The target is a TonB C-terminal domain-containing protein from Burkholderiales, and the sequence here may be just one domain of it.

Target sequence: MNRRTLCCTLAAAALLGGWSTGAIAGDAIDARAHFAHAVYSGSPDWVHDRQPQPLLRAVVVLRIRLHGDALRAEVMRYNDEQPEMLARALETVKRVRASDLPPEVRQRLTREGVIETWLFDRDGSFQVRTLAKPQRSA

The binder is an 85-residue helical miniprotein that begins as: SLEEELEKFLKQFYEILDVYEEIDNDEEFEEEAEWFLELYYEYFPEENSGEEADEALEEVVEELSKEYPGYGDRFEKIFEKIKNR

In silico complex, binder last:
Amino acid sequence: MNRRTLCCTLAAAALLGGWSTGAIAGDAIDARAHFAHAVYSGSPDWVHDRQPQPLLRAVVVLRIRLHGDALRAEVMRYNDEQPEMLARALETVKRVRASDLPPEVRQRLTREGVIETWLFDRDGSFQVRTLAKPQRSA
Amino acid sequence: SLEEELEKFLKQFYEILDVYEEIDNDEEFEEEAEWFLELYYEYFPEENSGEEADEALEEVVEELSKEYPGYGDRFEKIFEKIKNR
Repeated sequence: MNRRTLCCTLAAAALLGGWSTGAIAGDAIDARAHFAHAVYSGSPDWVHDRQPQPLLRAVVVLRIRLHGDALRAEVMRYNDEQPEMLARALETVKRVRASDLPPEVRQRLTREGVIETWLFDRDGSFQVRTLAKPQRSA
Repeated sequence: SLEEELEKFLKQFYEILDVYEEIDNDEEFEEEAEWFLELYYEYFPEENSGEEADEALEEVVEELSKEYPGYGDRFEKIFEKIKNR
């Protein structure tokens, strides 16, 4: 009488465990990369799509941690002659919606945090190091 | 001039690497170093002889090994990886 129920249960468990884990692991598993994409999604008008350039107006290095639902940024390095670029980097972090981040990313941000570098061009647009790829590294 | 541009690039590069050395994260230090050396290789040794670019990269790697003496082996691995691309 209950043999059909047992078969359905086993099939569902196998499908959820195998496919969900594999799909997540194969695409955007790196918490640093996922957070970097969230920065771009929150501030698309400030992001440029050009190749990374070596001569930068400013470099800002932030350590990002999650405390509850609040993202906090610690300033590790910035150009003190370019306070507008520091302010812009901090604003792009504030624009990230922590509730939109996957649980694995939120856990990494809570425990270890991530370190990310904003690379500002002369016009004040930026790329983050994690997503800025030199042409030869492709 | 190219020398002035290189000096500004290396100053920014060192400032970034110092963060990763301070937090003692060797894997992320190596990833950042490789990224910046790939950018250097793409933009500064502009002659496409391969030999001149490799020599220029080797000089930067040697300078980095002096600045970060605990990372010399990592810089040599990065140099070989970039050169063989």

The site on the target centers on nonpolar strand residues, including V59, V61, I115 and L119. Beside them lie a loop carrying P52, P54 and L55 and the arginines R32, R77, R129 and R136. The binder meets this surface mainly with its first two helices. All structures and binding effects described here come from computation, not experiment. Each round tests swaps on the working design, meaning the best so far, which is initially the starting sequence.

Round 1 swaps F9M and L39Q, and the pair is predicted to weaken binding greatly. Binder F9 in helix 1 and L39 in helix 2 both rest against target P54, with L39 also covering P52. M9 still reaches P54, but Q39 leaves the prolines to hydrogen-bond with target Q135, and the binder shifts. A polar contact may be poor compensation for uncovering proline rings, though the swaps cannot be judged separately.

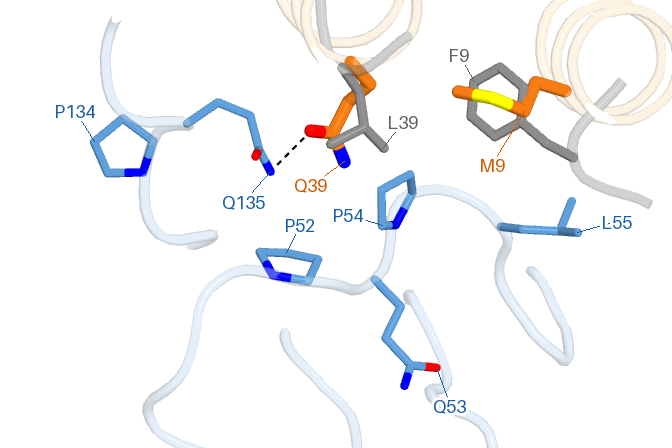
L39Q and F9M near target P52, P54, L55 and Q135, with old side chains in gray, new ones in orange and target residues in blue. These views use one predicted model apiece and draw its polar contacts as dashes; the text goes by what most predictions agree on, which may be fewer bonds.

In round 2, I16H with E31D is computed to be highly unfavorable. Binder I16 lies on target V59 and T117, whereas E31 only grazes target R32. The variant cannot be placed reliably, so its contacts are unknown. A polar imidazole on a largely nonpolar strand surface is the likelier problem.

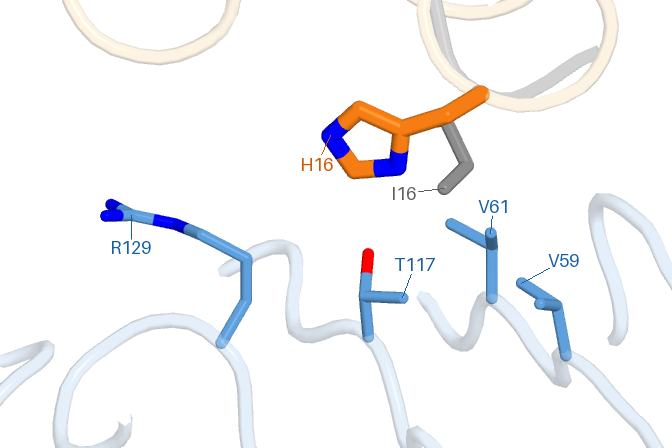
I16H beside target V59, V61, T117 and R129, with the variant laid onto the earlier design's pose.

Round 3 tries E32P and R85Q, which are predicted to weaken binding severely. Binder E32 forms salt bridges with target R32 and R129, while the terminal R85 just brushes target R136 and S137. Again no trustworthy complex emerges. Proline removes the charge and lacks the backbone NH that helix 2 needs, making E32P the natural suspect.

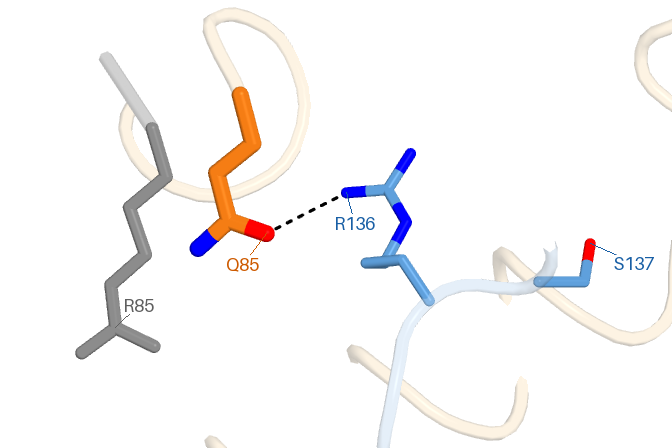
R85Q next to target R136 and S137.

Round 4 shortens two acids with E5D and E32D, a change computed to be very unfavorable. Binder D5 touches target L55 as E5 did. D32 keeps the salt bridge to target R129 but loses the one to R32, which binder E28 takes up as the pose moves. Glutamate's extra reach may matter at position 32.

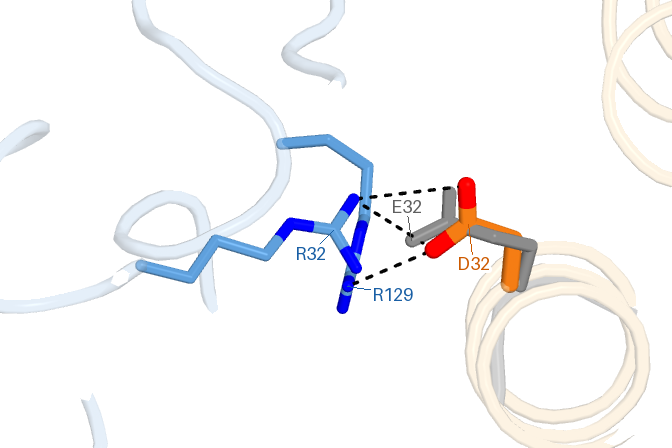
E32D with target R32 and R129, showing the old binder laid onto the new pose.

Round 5 pairs E5D with E28R and is predicted to strengthen binding, so both swaps enter the working design. Binder D5 stays on target L55. In helix 2, position 28 gives up a salt bridge to target R108, and the new arginine lies against target R32 and hydrogen-bonds to the backbone of I115. The binder shifts, its E32 losing target R32 and its E31 gaining a salt bridge to R129. The new contacts may outweigh the repulsion between neighboring arginines. Since E5D appears here too, the previous loss more likely came from E32D.

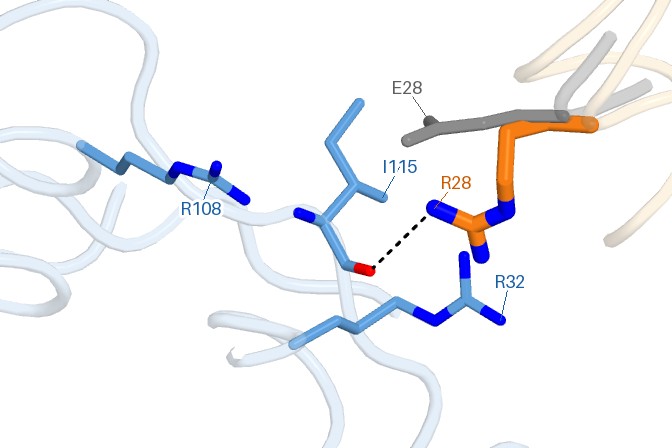
E28R among target R32, R108 and I115.

In round 6, E22D and L39A are predicted to weaken binding sharply. Binder D22 preserves the salt bridge from helix 1 to target R77. A39, however, loses leucine's contact with target P52 and touches Q135 instead, and the binder adopts a different pose. Together with round 1, this suggests that the proline loop needs a sizable nonpolar partner.

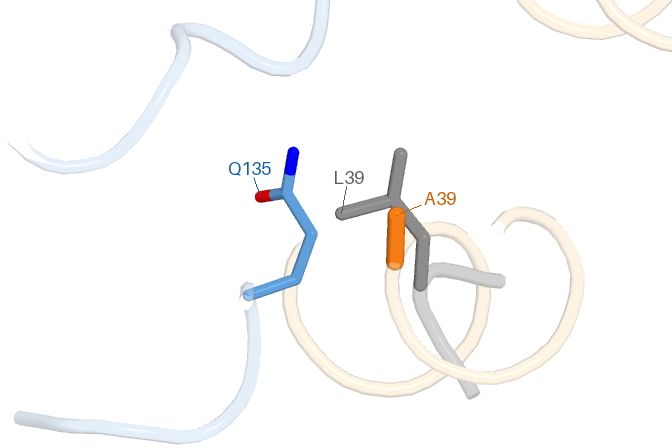
L39A near target Q135, with the old binder laid onto the new pose.

Round 7 brings E15I and R85Q, which are computed to be favorable and are carried forward. Binder E15 hardly reached target R77, but I15 nestles against V59, R77, Y78 and N79, extending the nonpolar face of helix 1. At the binder's end, Q85 replaces a like-charge encounter with target R136 by a hydrogen bond. The pose adjusts, and binder K11 gains salt bridges to target D80 and E81 while binder E31 loses its own to R32 and R129. Either swap could plausibly contribute, and neither is tested alone.

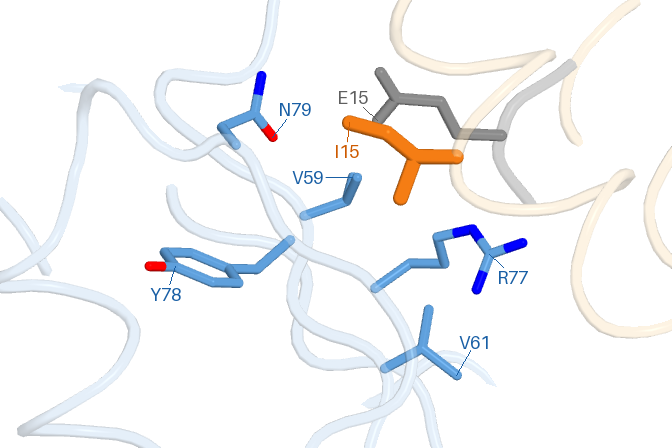
E15I with target V59, V61, R77, Y78 and N79.

Round 8, Q12N with W35F, leaves predicted binding about the same, and neither is kept. Like glutamine, binder N12 hydrogen-bonds to the backbone of target L56, and it adds a hydrogen bond to N79 and contact with V59. Binder F35 retains tryptophan's contacts with target L119, R129 and A132, trading P52 for K133 and P134. Each replacement seems able to do its predecessor's main job.

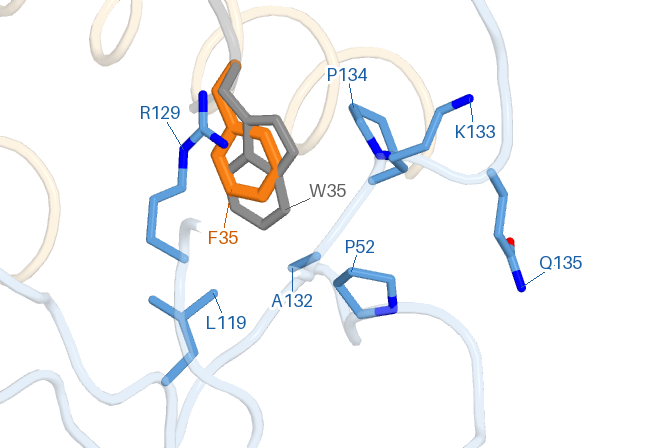
W35F among target P52, L119, R129, A132, K133 and P134.

Round 9 combines Q12N with Y68H, and the result is computed to be strongly unfavorable. Binder N12 makes the same contacts as in round 8, and loop position 68 has no lasting contact with the target as either residue. The contacts do not explain the loss. Y68H may disturb the binder's own fold, but that is conjecture.

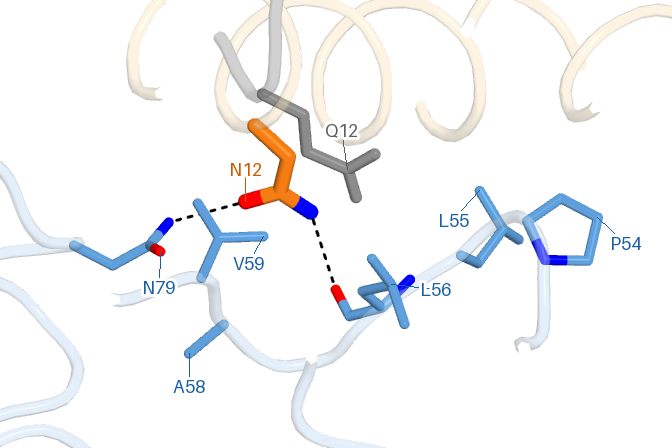
Q12N near target L55, L56, V59 and N79.

With W35F and G72A, round 10 is computed to be roughly neutral, so the working design stands. Binder F35 again meets target L119, R129 and A132 without reaching P52. Position 72, in helix 4, makes no consistent target contact before or after. A smaller aromatic ring appears sufficient at 35, though it offers no evident advantage.

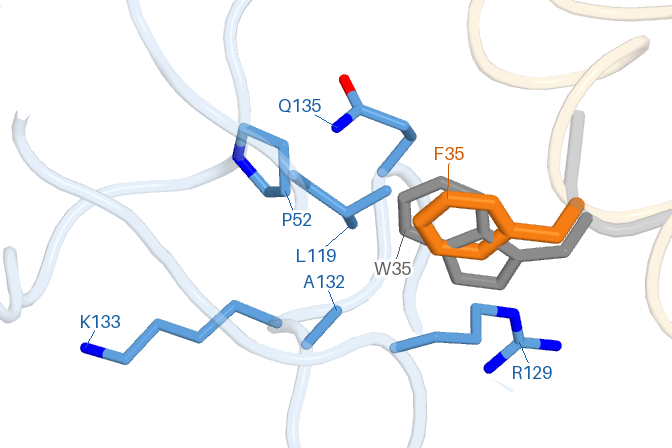
W35F beside target P52, L119, R129 and A132.

Round 11 makes E22D and E38D, which are predicted to weaken binding. Binder D22 still pairs with target R77, and position 38 in helix 2 goes from skimming target Q135 to a salt bridge with R136. These contacts do not account for the decline. Aspartate favors helices less than glutamate does, which could offset an added ion pair.

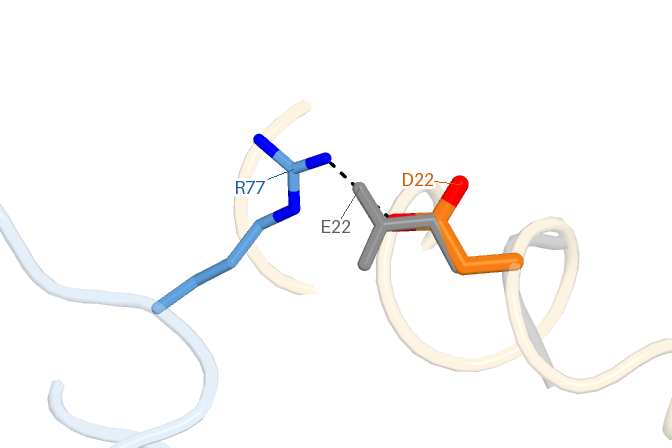
E22D and target R77, with the old binder laid onto the new pose.

In round 12, Q12N and E38T have little net effect on predicted binding and are set aside. Binder N12 repeats its hydrogen bonds to target L56 and N79, while T38 loses glutamate's faint contact with Q135. Position 38 therefore looks dispensable to the interface. A second neutral result containing Q12N also points toward Y68H as the trouble in round 9.

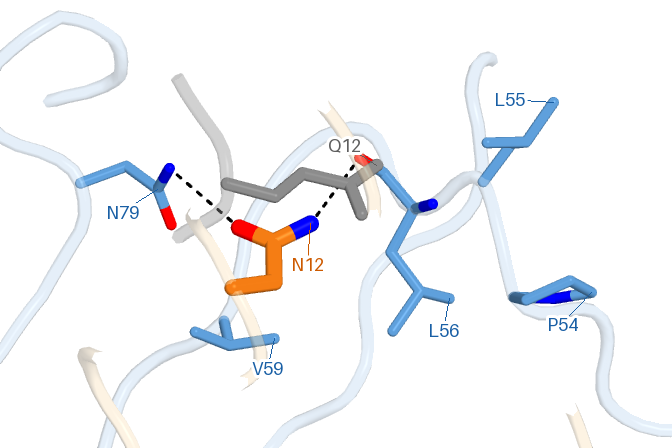
Q12N with target P54, L55, L56, V59 and N79.

Round 13 tests F36M and E42S in helix 2, with no appreciable change in computed binding, and neither is adopted. Binder M36 loses phenylalanine's contact with target L119, and S42 gives up a salt bridge to R136. Elsewhere, binder Q12 gains a hydrogen bond to the backbone of target P54, and binder E31 pairs with target R32. The lost contacts may be minor, or these gains may balance them.

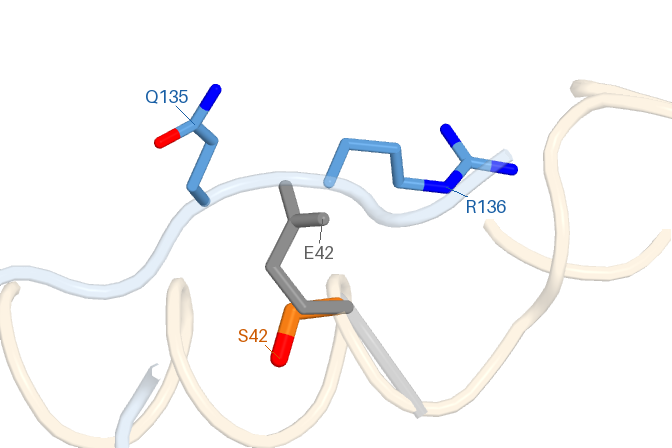
E42S near target Q135 and R136, with the old binder laid onto the new pose.

The swaps of round 14, D5G and I23R, are computed to be unfavorable. Binder G5 keeps only a trace of the contact with target L55, and glycine tends to loosen a helix. Binder I23 sat lightly by target M76 and I115. The arginine replacing it lies on I115 but brings its charge close to target R63. Fraying, repulsion or both could be responsible.

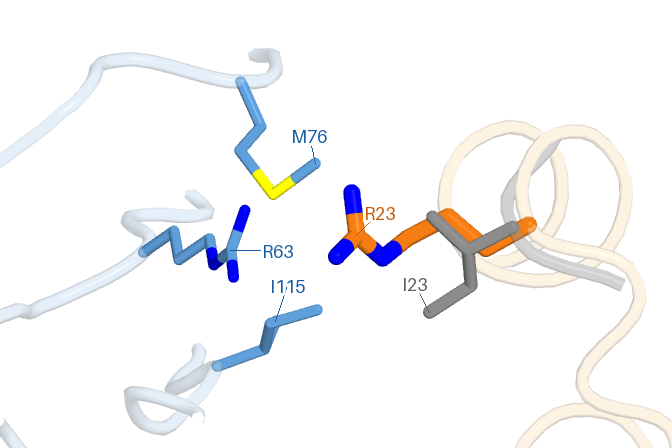
I23R among target R63, M76 and I115.

Round 15 introduces V19D and Y41D, and a large weakening of binding is predicted. Binder V19 sits at the heart of the strand surface, against target V61, M76, R77 and I115, and binder Y41 leans on target R136. No dependable pose is found for the variant. Burying a carboxylate in valine's place would probably be costly even with an arginine nearby, although losing the tyrosine may also count.

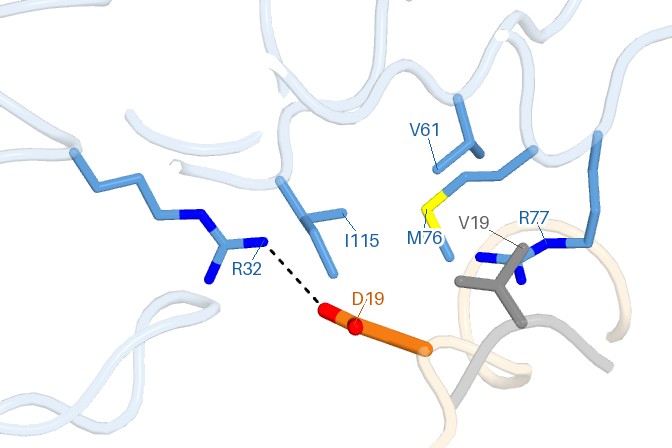
V19D with target R32, V61, M76, R77 and I115.

In round 16, D18Q with E22Q is predicted to weaken binding. Both are binder helix 1 positions near target R77. Q18 makes fuller contact with it than aspartate did, but Q22 loses the salt bridge and scarcely reaches it. Removing both negative charges likely leaves this arginine poorly matched.

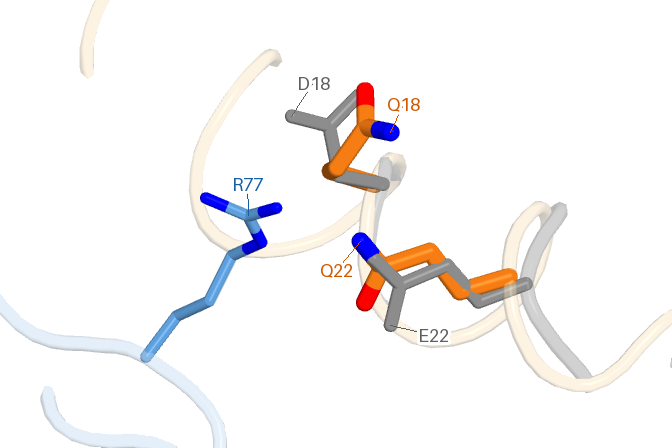
D18Q and E22Q beside target R77.

Round 17, E32H with E42K, is computed to be heavily unfavorable. Binder H32 still touches target R129 but forms no salt bridge. Binder K42 hydrogen-bonds to the backbone of target Q135, yet puts a positive charge by R136, and the pose shifts. Because losing the acid at 42 was tolerated in round 13, the likelier causes are the change at 32, the reversed charge at 42, or both.

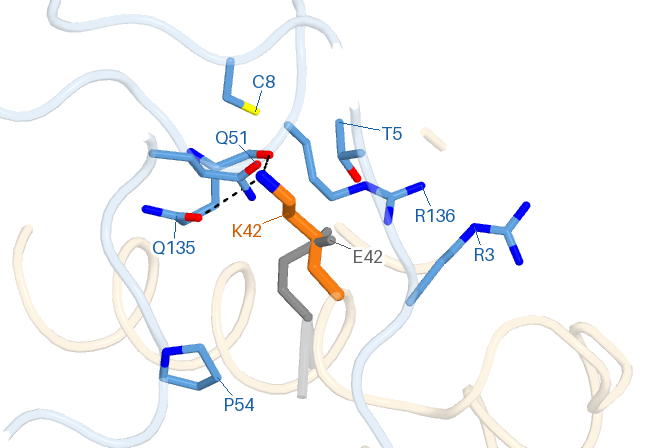
E42K near target P54, Q135 and R136.

For round 18, F9M and E32T are predicted to weaken binding. Binder M9 holds target P54 but lets go of L55, and T32 no longer makes regular contact with the target, forfeiting the R129 salt bridge. As the binder moves, its V19 loses target I115 and its W35 loses P52. Both positions have appeared in earlier unfavorable pairs, so the cost may be shared.

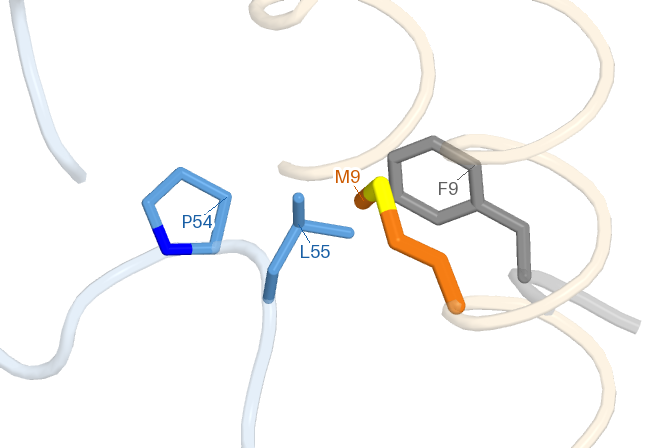
F9M with target P54 and L55, showing the old binder laid onto the new pose.

The best design overall is the one from round 7, carrying E5D, E15I, E28R and R85Q. It is predicted to bind far more strongly than the start, with a confidently modelled interface.

Final sequence: SLEEDLEKFLKQFYIILDVYEEIDNDERFEEEAEWFLELYYEYFPEENSGEEADEALEEVVEELSKEYPGYGDRFEKIFEKIKNQ

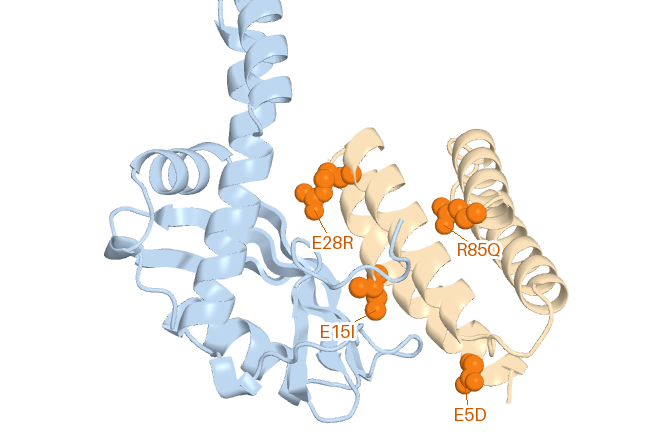
The whole final complex, with the target in pale blue, the binder in pale orange and side chains that differ from the start as orange spheres.

Because swaps always came in pairs, preferences at single positions remain inferences. The predictions favor a nonpolar stripe on helix 1, with binder I15, I16 and V19 covering the target strands around V59, V61, M76 and I115. They also favor large hydrophobic side chains, binder F9 and L39, on the target's proline loop. Binder position 35 suits an aromatic ring against target L119, R129 and A132, either tryptophan or phenylalanine, and position 12 suits an amide that can hydrogen-bond to the backbone of target L56.

Around that core, the predictions favor glutamate at binder 32 for target R129 and at binder 22 for target R77. Every variant replacing either one is computed to be unfavorable, even when aspartate keeps a salt bridge. Neutral Q85 suits the neighborhood of target R136, while binder 36, 38 and 42 show some tolerance.

The modelled results argue against polar or charged residues in the nonpolar stripe, a small or polar residue at 39, and proline or glycine in the contacting helices. Binder Y68 is best left alone despite its lack of steady target contact. Positive charges beside target R63 or R136 also look risky, although binder R28 next to target R32 shows that like charges can sit together in a design predicted to improve.